Edits to a minibinder against a Sphingomonadaceae STAS domain-containing protein

Target sequence, possibly a single domain of the protein: MTSITLPERCDRAAAEALLPEMLAALGSGPLEIDARECRQIGQAMLQLLVSARQTGDGAVILPSDALSEAAALTGLADELFSGVLA

Starting binder, 93 residues: NFEDLFSEKELEEIINGKPLSKEKIEEVYEIIKNEGKKKFGIDLSEKGKKNVKKAFDLVKKDYHALIKEKGLLKKISAKTVVKPVFLEIFAPR

The two are predicted to dock like this:
Amino acid sequence: MTSITLPERCDRAAAEALLPEMLAALGSGPLEIDARECRQIGQAMLQLLVSARQTGDGAVILPSDALSEAAALTGLADELFSGVLA
Amino acid sequence: NFEDLFSEKELEEIINGKPLSKEKIEEVYEIIKNEGKKKFGIDLSEKGKKNVKKAFDLVKKDYHALIKEKGLLKKISAKTVVKPVFLEIFAPR
């Protein structure tokens, strides 16, 4: 199980910095994405997280309030969190 | 949902470079304004119309740069690509 922790500010720069690490992790089995420290999230990271969820053997996203709110606002909660154990 | 104004083919064309017409921008803005008020109690100013085009440009730019061009991540549907436009209009920070 590989775990990646998202920063407090998940803007485009954070998504760009995360991408190489995520690509390496998705080829190495199950991935955990820990977003519990995320306070702000933009569309670039949302797109990246949805794509990661749909790639490989699965990604489990541990949400923050900010991520959960953004998911509800955009209608992406199922794409990001379905099948996630609490 | 504003994405329902478009067929999947139309959304694919838009994310691949086709510009939004002024009429579509207006329709999207009204839907997002109404959804934001109805579902979340958020009031969107009339200045938000120009943010619709900017938001679409941002989501398609980032999709291409981060998802489509990298080849290793699964491509997401065109409707999924544009869903974050809603967030960019209300909370672009």
């Amino acid at each position: 199980m590989t775990s990646i922790t998202l920063p407090e500010r998940c803007d485009r720069a954070a998504a760009e910095a995360l991408l190489p690490e995520m690509l390496a992790a998705l080829g190495s089995g199950p991935l955990e994405i820990d977003a519990r420290e995320c306070r702000q999230i933009g569309q670039a990271m949302l797109q990246l997280l949805v794509s990661a969820r749909q790639t490989g053997d699965g990604a489990v996203i541990l949400p923050s309030d900010a991520l959960s709110e953004a998911a509800a606002l955009t209608g992406l909660a199922d794409e990001l969190f379905s099948g996630v154990l609490a | 949902n504003f994405e329902d104004l478009f067929s999947e083919k139309e959304l694919e064309e838009i994310i691949n470079g086709k510009p939004l017409s002024k009429e579509k921008i207006e329709e999207v803005y009204e839907i997002i304004k109404n959804e934001g008020k109805k579902k979340f109690g958020i009031d969107l100013s009339e200045k938000g119309k120009k943010n619709v085009k900017k938001a679409f440009d941002l989501v398609k730019k980032d999709y291409h740069a981060l998802i489509k061009e990298k080849g290793l991540l699964k491509k997401i549907s065109a409707k999924t690509v544009v869903k974050p436009v809603f967030l960019e209009i209300f909370a672009p920070r």

The site on this STAS domain-containing protein was mostly helical. At its centre, target Gln43 and Gln47 met the binder's third and fourth helices. On one side, a binder loop lay along target Leu19, Leu23 and the stretch from Val50 to Thr55. On the other, target Leu73 and Leu76 offered a nonpolar surface to the second and fourth helices. Target Arg12 and Glu79 each formed a salt bridge with the binder.

All structures and outcomes here were computed, not measured, with each effect judged from a prediction of the interface. Each round edited the best design so far, called the incumbent, and was compared with it.

Round 1. With leucine 72 to serine and proline 84 to aspartate, the binder was expected to bind far less tightly. Its loop residue Leu72 had rested on target Leu23, and Pro84 in the fourth helix on target Gln43, Leu46 and Leu76. The variant had no reliable pose. Both edits put polar groups where leucines had been the partners, a plausible cost at either position.

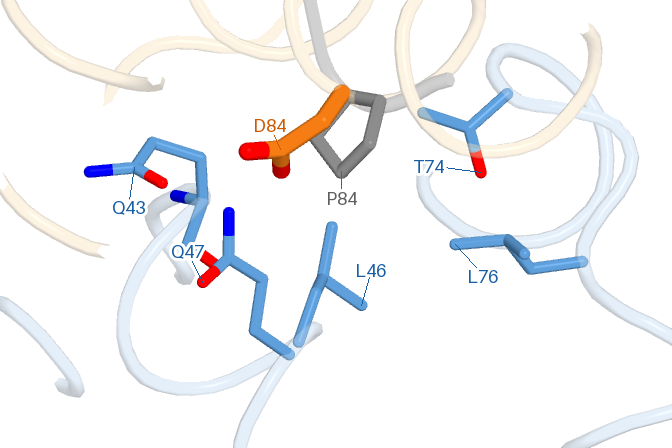
Proline 84 to aspartate, with the old side chain in gray, the new one in orange, and target Gln43, Leu46, Gln47, Thr74 and Leu76 in blue. The close-ups each come from a single predicted structure, whose polar contacts are dashed; a bond that most other predictions lack is treated as absent in the text.

Round 2. Upon valine 59 to leucine and aspartate 62 to alanine, the complex was predicted to form far less readily. In the binder's third helix, Val59 had touched target Gln43 and made a backbone hydrogen bond to target Gln47. Binder Asp62 had formed a salt bridge with target Arg12 and a hydrogen bond with target Gln43. An alanine side chain can make neither, though the variant could not be placed confidently and the larger leucine may also have mattered.

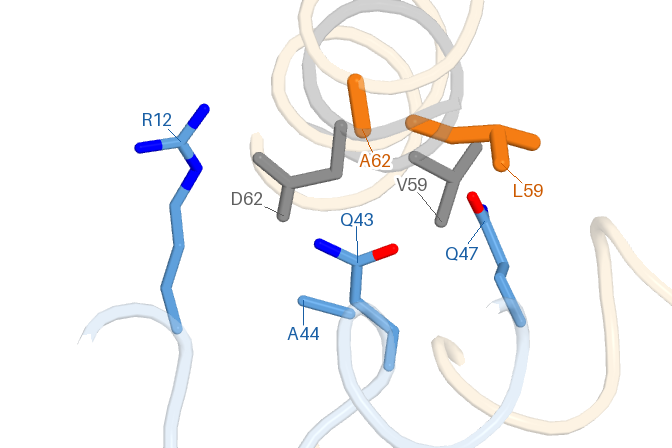
Aspartate 62 to alanine and valine 59 to leucine, beside target Arg12, Gln43, Ala44 and Gln47.

Round 3. Under the aspartate 62 to threonine variant, the modelled interaction was disfavoured. No dependable pose emerged. Threonine can form hydrogen bonds but has no charge to offer target Arg12, so this single edit suggested that the carboxylate mattered.

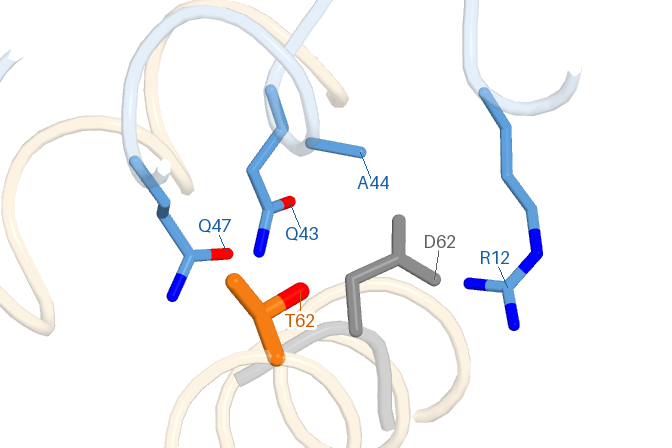
Aspartate 62 to threonine, with target Arg12, Gln43, Ala44 and Gln47.

Round 4. Valine 59 to threonine was entered as a large predicted regression from the incumbent. Threonine has nearly the shape of valine, with a hydroxyl replacing one methyl, yet the binder's placement became uncertain. The position beside target Gln43 therefore seemed to need nonpolar character.

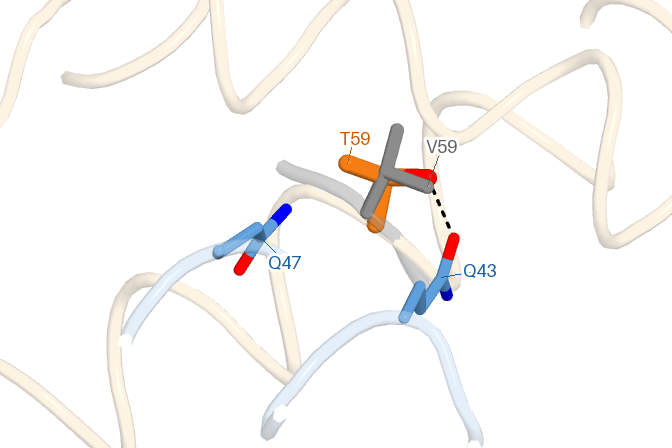
Valine 59 to threonine, next to target Gln43 and Gln47.

Round 5. When the binder took on isoleucine 67 to lysine and leucine 87 to phenylalanine, its predicted engagement was severely impaired. Binder Ile67, in the third helix, had lain against target Gln47 and Ser51, while Leu87 in the fourth had grazed target residues including Leu46, Ala70 and Leu73. A partly buried charge or an oversized ring could have been responsible, but there was no trustworthy pose to examine.

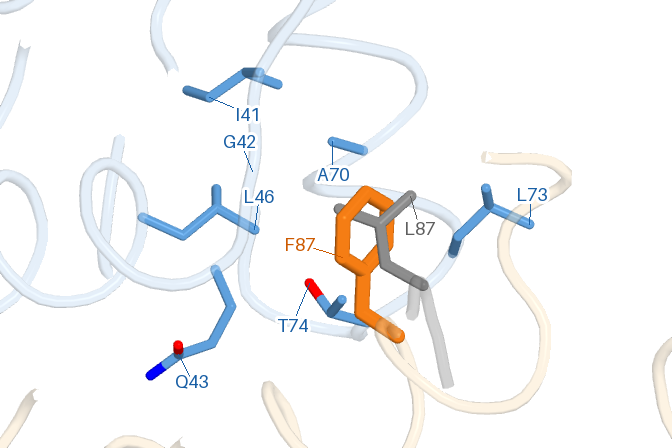
Leucine 87 to phenylalanine, among target Ile41, Gly42, Gln43, Leu46, Ala70, Leu73 and Thr74.

Round 6. With lysine 75 to isoleucine and phenylalanine 86 to tyrosine, binding was expected to be much weaker. Lys75 in the binder's loop had only brushed target Gln54, and Phe86 in its fourth helix had leaned on target Leu73. The variant found no clear position on the target, and these few earlier contacts did not explain so large a loss.

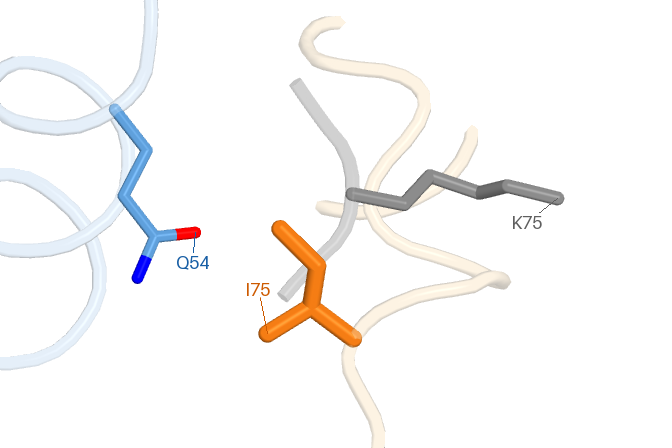
Lysine 75 to isoleucine, near target Gln54.

Round 7. Upon aspartate 62 to alanine and leucine 87 to methionine, the modelled complex formed far less readily. Its geometry was unresolved. Removing the charged partner of target Arg12 fitted rounds 2 and 3, although the more flexible methionine near target Ala70 may have added to the cost.

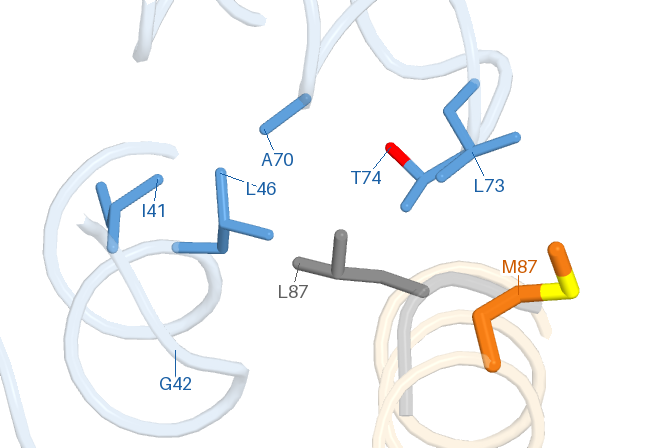
Leucine 87 to methionine, among target Ile41, Gly42, Leu46, Ala70, Leu73 and Thr74.

Round 8. Under lysine 83 to leucine and proline 84 to serine, interaction was predicted to be strongly disfavoured, and the starting design remained the incumbent. Binder Lys83, in the fourth helix, had hydrogen-bonded to the backbone of target Gly75 and paired with target Glu79. A leucine side chain can do neither, and serine offers less nonpolar surface than proline. Either change might explain why no convincing pose appeared.

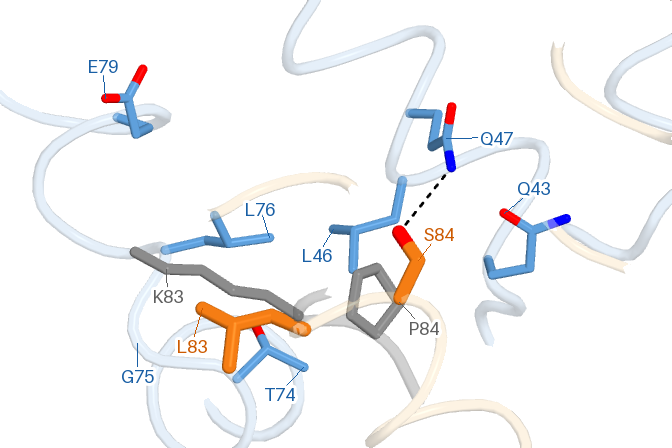
Lysine 83 to leucine and proline 84 to serine, with target Gln43, Leu46, Gly75, Leu76 and Glu79.

Round 9. Isoleucine 76 to arginine with arginine 93 to glutamine was entered as a predicted improvement and became the incumbent. In the binder's loop, Ile76 had covered target Gln47, Val50 and Ser51, whereas Arg76 lay against target Gln54. At the binder's C-terminus, Gln93 reached target Asp11, where Arg93 had held no steady contact. Binder Lys70 gained contact with target Leu23 and binder Leu87 with target Ala70, while binder Asp62 lost its close packing. Neither edit could be credited alone.

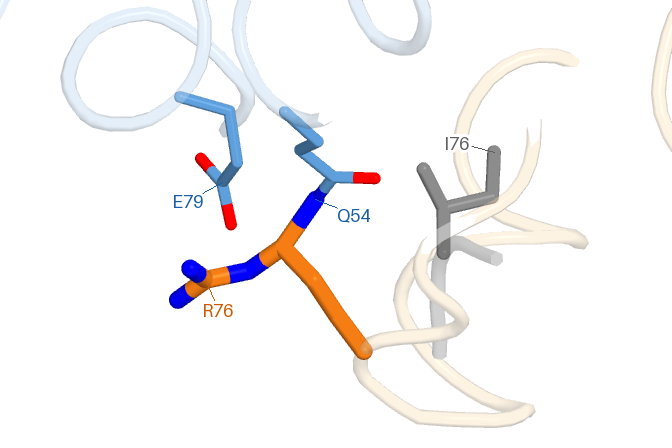
Isoleucine 76 to arginine, with target Gln54 and Glu79.

Round 10. When the binder took on lysine 74 to tyrosine and arginine 76 to histidine, its computed engagement was greatly impaired. Binder Lys74 had been in light contact with target Gln54 and Thr55, and binder Arg76 in closer contact with that glutamine. Rings may have suited this loop less well than long, flexible side chains, but the pose was too uncertain to tell.

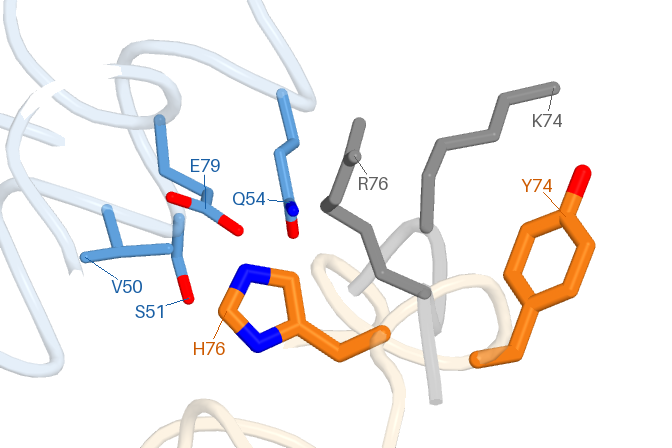
Arginine 76 to histidine and lysine 74 to tyrosine, near target Val50, Ser51, Gln54 and Glu79.

Round 11. With isoleucine 67 to serine and proline 84 to leucine, the binder was expected to bind far less tightly. Its Ile67 had covered target Gln47, Leu48 and Ser51, and the small, polar serine kept no steady contact. Binder Leu84 still met target Gln43 and Leu46 but exchanged target Leu76 for Gln47, and neighbouring binder Lys83 lost its hydrogen bond to target Gly75. Lost packing and a disturbed fourth helix were both plausible causes.

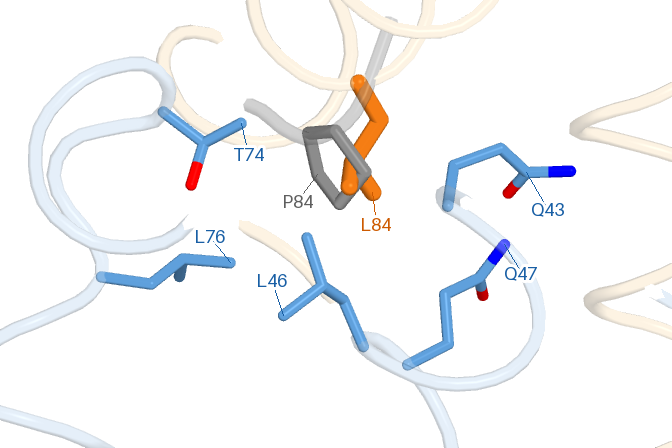
Proline 84 to leucine, with target Gln43, Leu46, Gln47, Thr74 and Leu76.

Round 12. Upon valine 59 to histidine and glutamine 93 to alanine, the complex was predicted to form much less readily. No reliable arrangement was found. Histidine brought bulk and polarity beside target Gln43, consistent with the earlier losses on replacing binder Val59, but alanine also removed the side chain that had reached target Asp11.

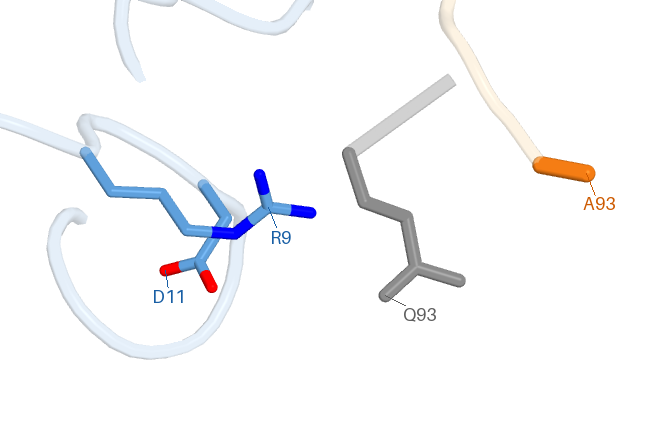
Glutamine 93 to alanine, near target Arg9 and Asp11.

Round 13. Under arginine 76 to histidine and lysine 83 to serine, the computed interaction was strongly disfavoured. The binder could not be positioned with confidence. Serine was probably too short to replace the lysine against target Gly75 and Leu76. However, the histidine near target Gln54 had also featured in round 10, so the cause stayed ambiguous.

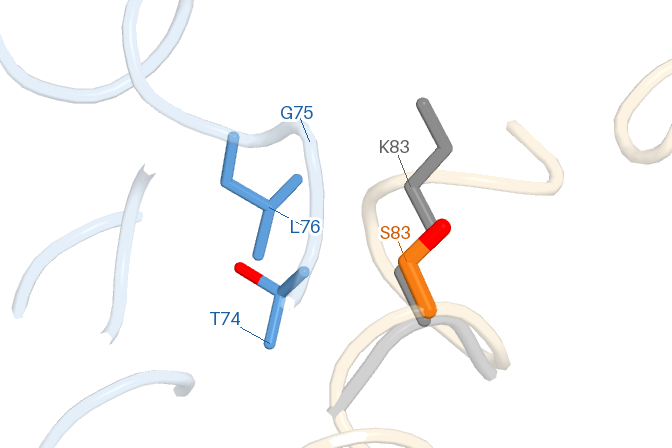
Lysine 83 to serine, beside target Thr74, Gly75 and Leu76.

Round 14. Phenylalanine 40 to glutamate was entered as a large predicted regression. Phe40, in the binder's second helix, had rested on target Leu73, and the variant gave no credible pose. A carboxylate is costly to strip of water and gains little from a leucine, which pointed to a need for a nonpolar side chain here.

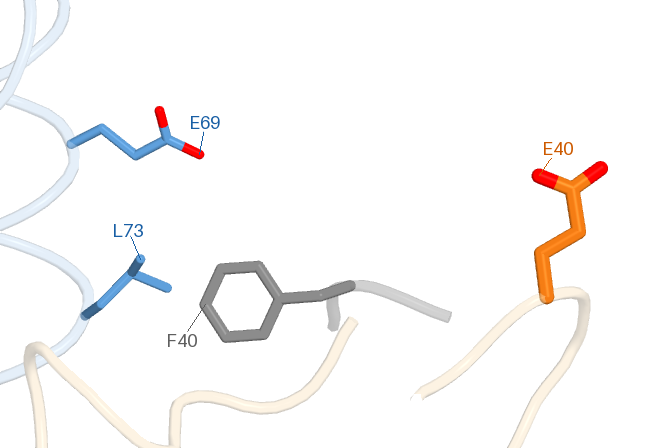
Phenylalanine 40 to glutamate, with target Glu69 and Leu73.

Round 15. When the binder took on leucine 58 to valine and arginine 76 to leucine, its predicted engagement was enhanced, and both edits were carried forward. Binder Leu76 gave up the arginine's contact with target Gln54 and settled on target Val50 and Ser51, plausibly a good nonpolar match for that valine. In the third helix, binder Leu58 had skimmed target Arg12 and Gln43, and Val58 skimmed only the latter. Nearby, binder Asp62 regained packing against target Arg12, and binder Leu66 against target Glu16 and Ala44, so either edit may have helped.

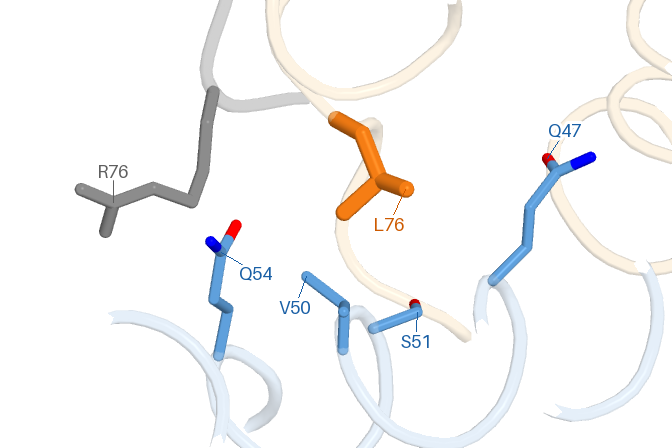
Arginine 76 to leucine, with target Gln47, Val50, Ser51 and Gln54.

Round 16. With valine 59 to threonine and threonine 80 to isoleucine, much weaker binding was expected. Thr80, in the binder's fourth helix, had made only glancing contact with target Val50, Leu76 and Glu79, and the variant had no settled pose. The same edit of binder Val59 had caused a large loss alone in round 4, so little could be inferred about the isoleucine.

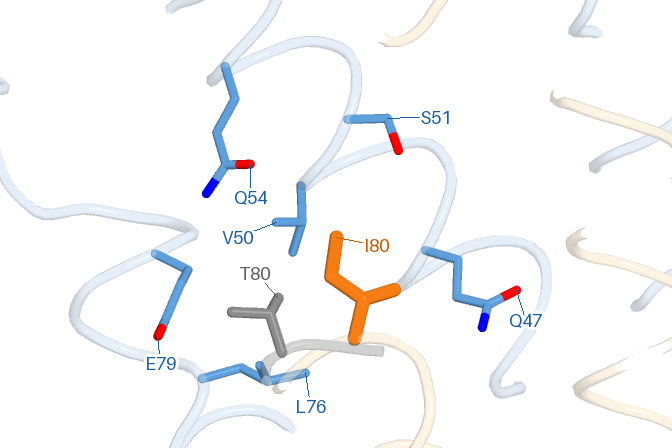
Threonine 80 to isoleucine, among target Gln47, Val50, Ser51, Gln54, Leu76 and Glu79.

Round 17. Upon threonine 80 to methionine and phenylalanine 86 to tyrosine, the modelled complex formed less readily. Binder Met80 pressed against target Glu79, and binder Tyr86 kept target Leu73 while adding Thr74. However, binder Lys83 lost both its salt bridge to target Glu79 and its hydrogen bond to target Gly75, and binder Gln93 left target Asp11. The added packing apparently did not repay these losses.

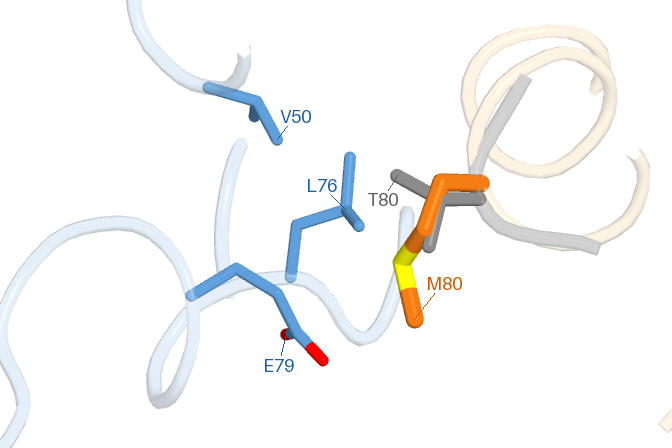
Threonine 80 to methionine, with target Val50, Leu76 and Glu79.

Round 18. Under isoleucine 67 to valine and phenylalanine 86 to isoleucine, interaction was predicted to be disfavoured. Binder Val67 retained target Gln47 and Ser51, and binder Ile86 touched target Thr74 as well as Leu73, so the local contacts did not explain the decline. Farther away, binder Gln93 lost its packing against target Asp11, Ile41 and Gly42, which may have contributed.

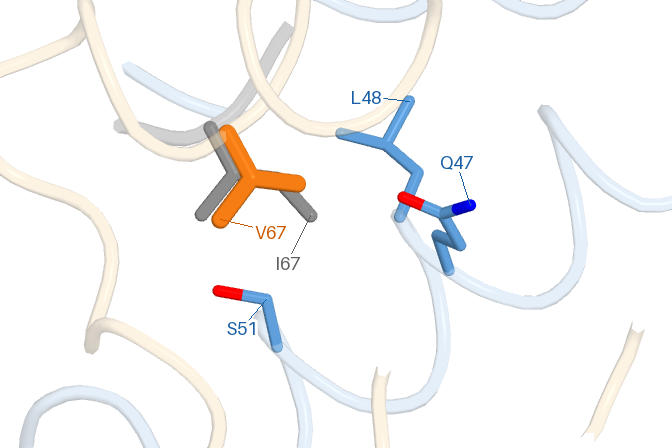
Isoleucine 67 to valine, beside target Gln47, Leu48 and Ser51.

Round 19. Phenylalanine 40 to leucine was entered as a large predicted improvement and became the incumbent. Binder Leu40 sat against target Leu73 as the ring had, and binder Lys39 now joined it, although binder Leu66 lost contact with target Ala44. Unlike the glutamate of round 14, leucine kept the position nonpolar, and its smaller size may have let the second helix fit more closely.

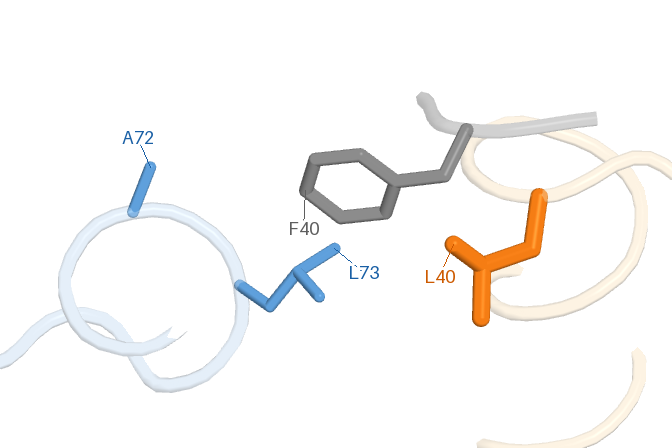
Phenylalanine 40 to leucine, with target Ala72 and Leu73.

The best design was that of round 19, which ranked far above the start and had a confidently predicted interface. It differed from the start at binder Leu40, Val58, Leu76 and Gln93.

Final sequence: NFEDLFSEKELEEIINGKPLSKEKIEEVYEIIKNEGKKKLGIDLSEKGKKNVKKAFDVVKKDYHALIKEKGLLKKLSAKTVVKPVFLEIFAPQ

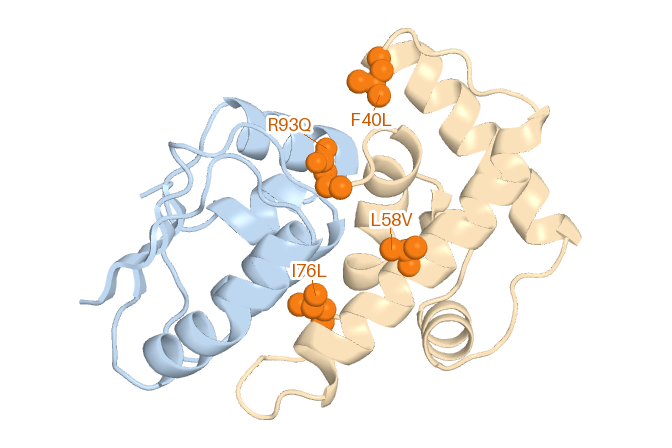
The whole final complex, with the target in pale blue, the binder in pale orange and the side chains that differ from the start as orange spheres.

The predictions favoured nonpolar side chains of the right size against the target's leucines. The clearest case was binder position 40, facing target Leu73, where single edits placed leucine well above phenylalanine and glutamate well below it. Binder Phe86 shared that target residue, binder Leu87 met target Gly42 and Ala70, and binder Pro84 met target Gln43 and Leu76. In the binder's loop, Leu72 and Leu73 covered target Leu23. Along the central target helix, the favoured binder residues were a small nonpolar valine at 59, isoleucine at 67 and leucine at 76. Position 76 seemed more permissive, since arginine there had also been part of an improved pair.

Around this packing, the predictions favoured specific polar partners on the binder: an acidic Asp62 for target Arg12 and Gln43, a long, basic Lys83 for target Glu79 and the Gly75 backbone, and a neutral Gln93 near target Asp11. The backbone of binder Lys74 added hydrogen bonds to target Ser51 and Thr55.

Single edits argued against an acid at binder position 40, a hydroxyl at 59 and loss of the carboxylate at 62. Every variant that replaced binder Ile67, Lys83, Pro84, Phe86 or Leu87 also ranked lower, but those edits always came in pairs, so the predictions supported keeping each of these residues with less certainty.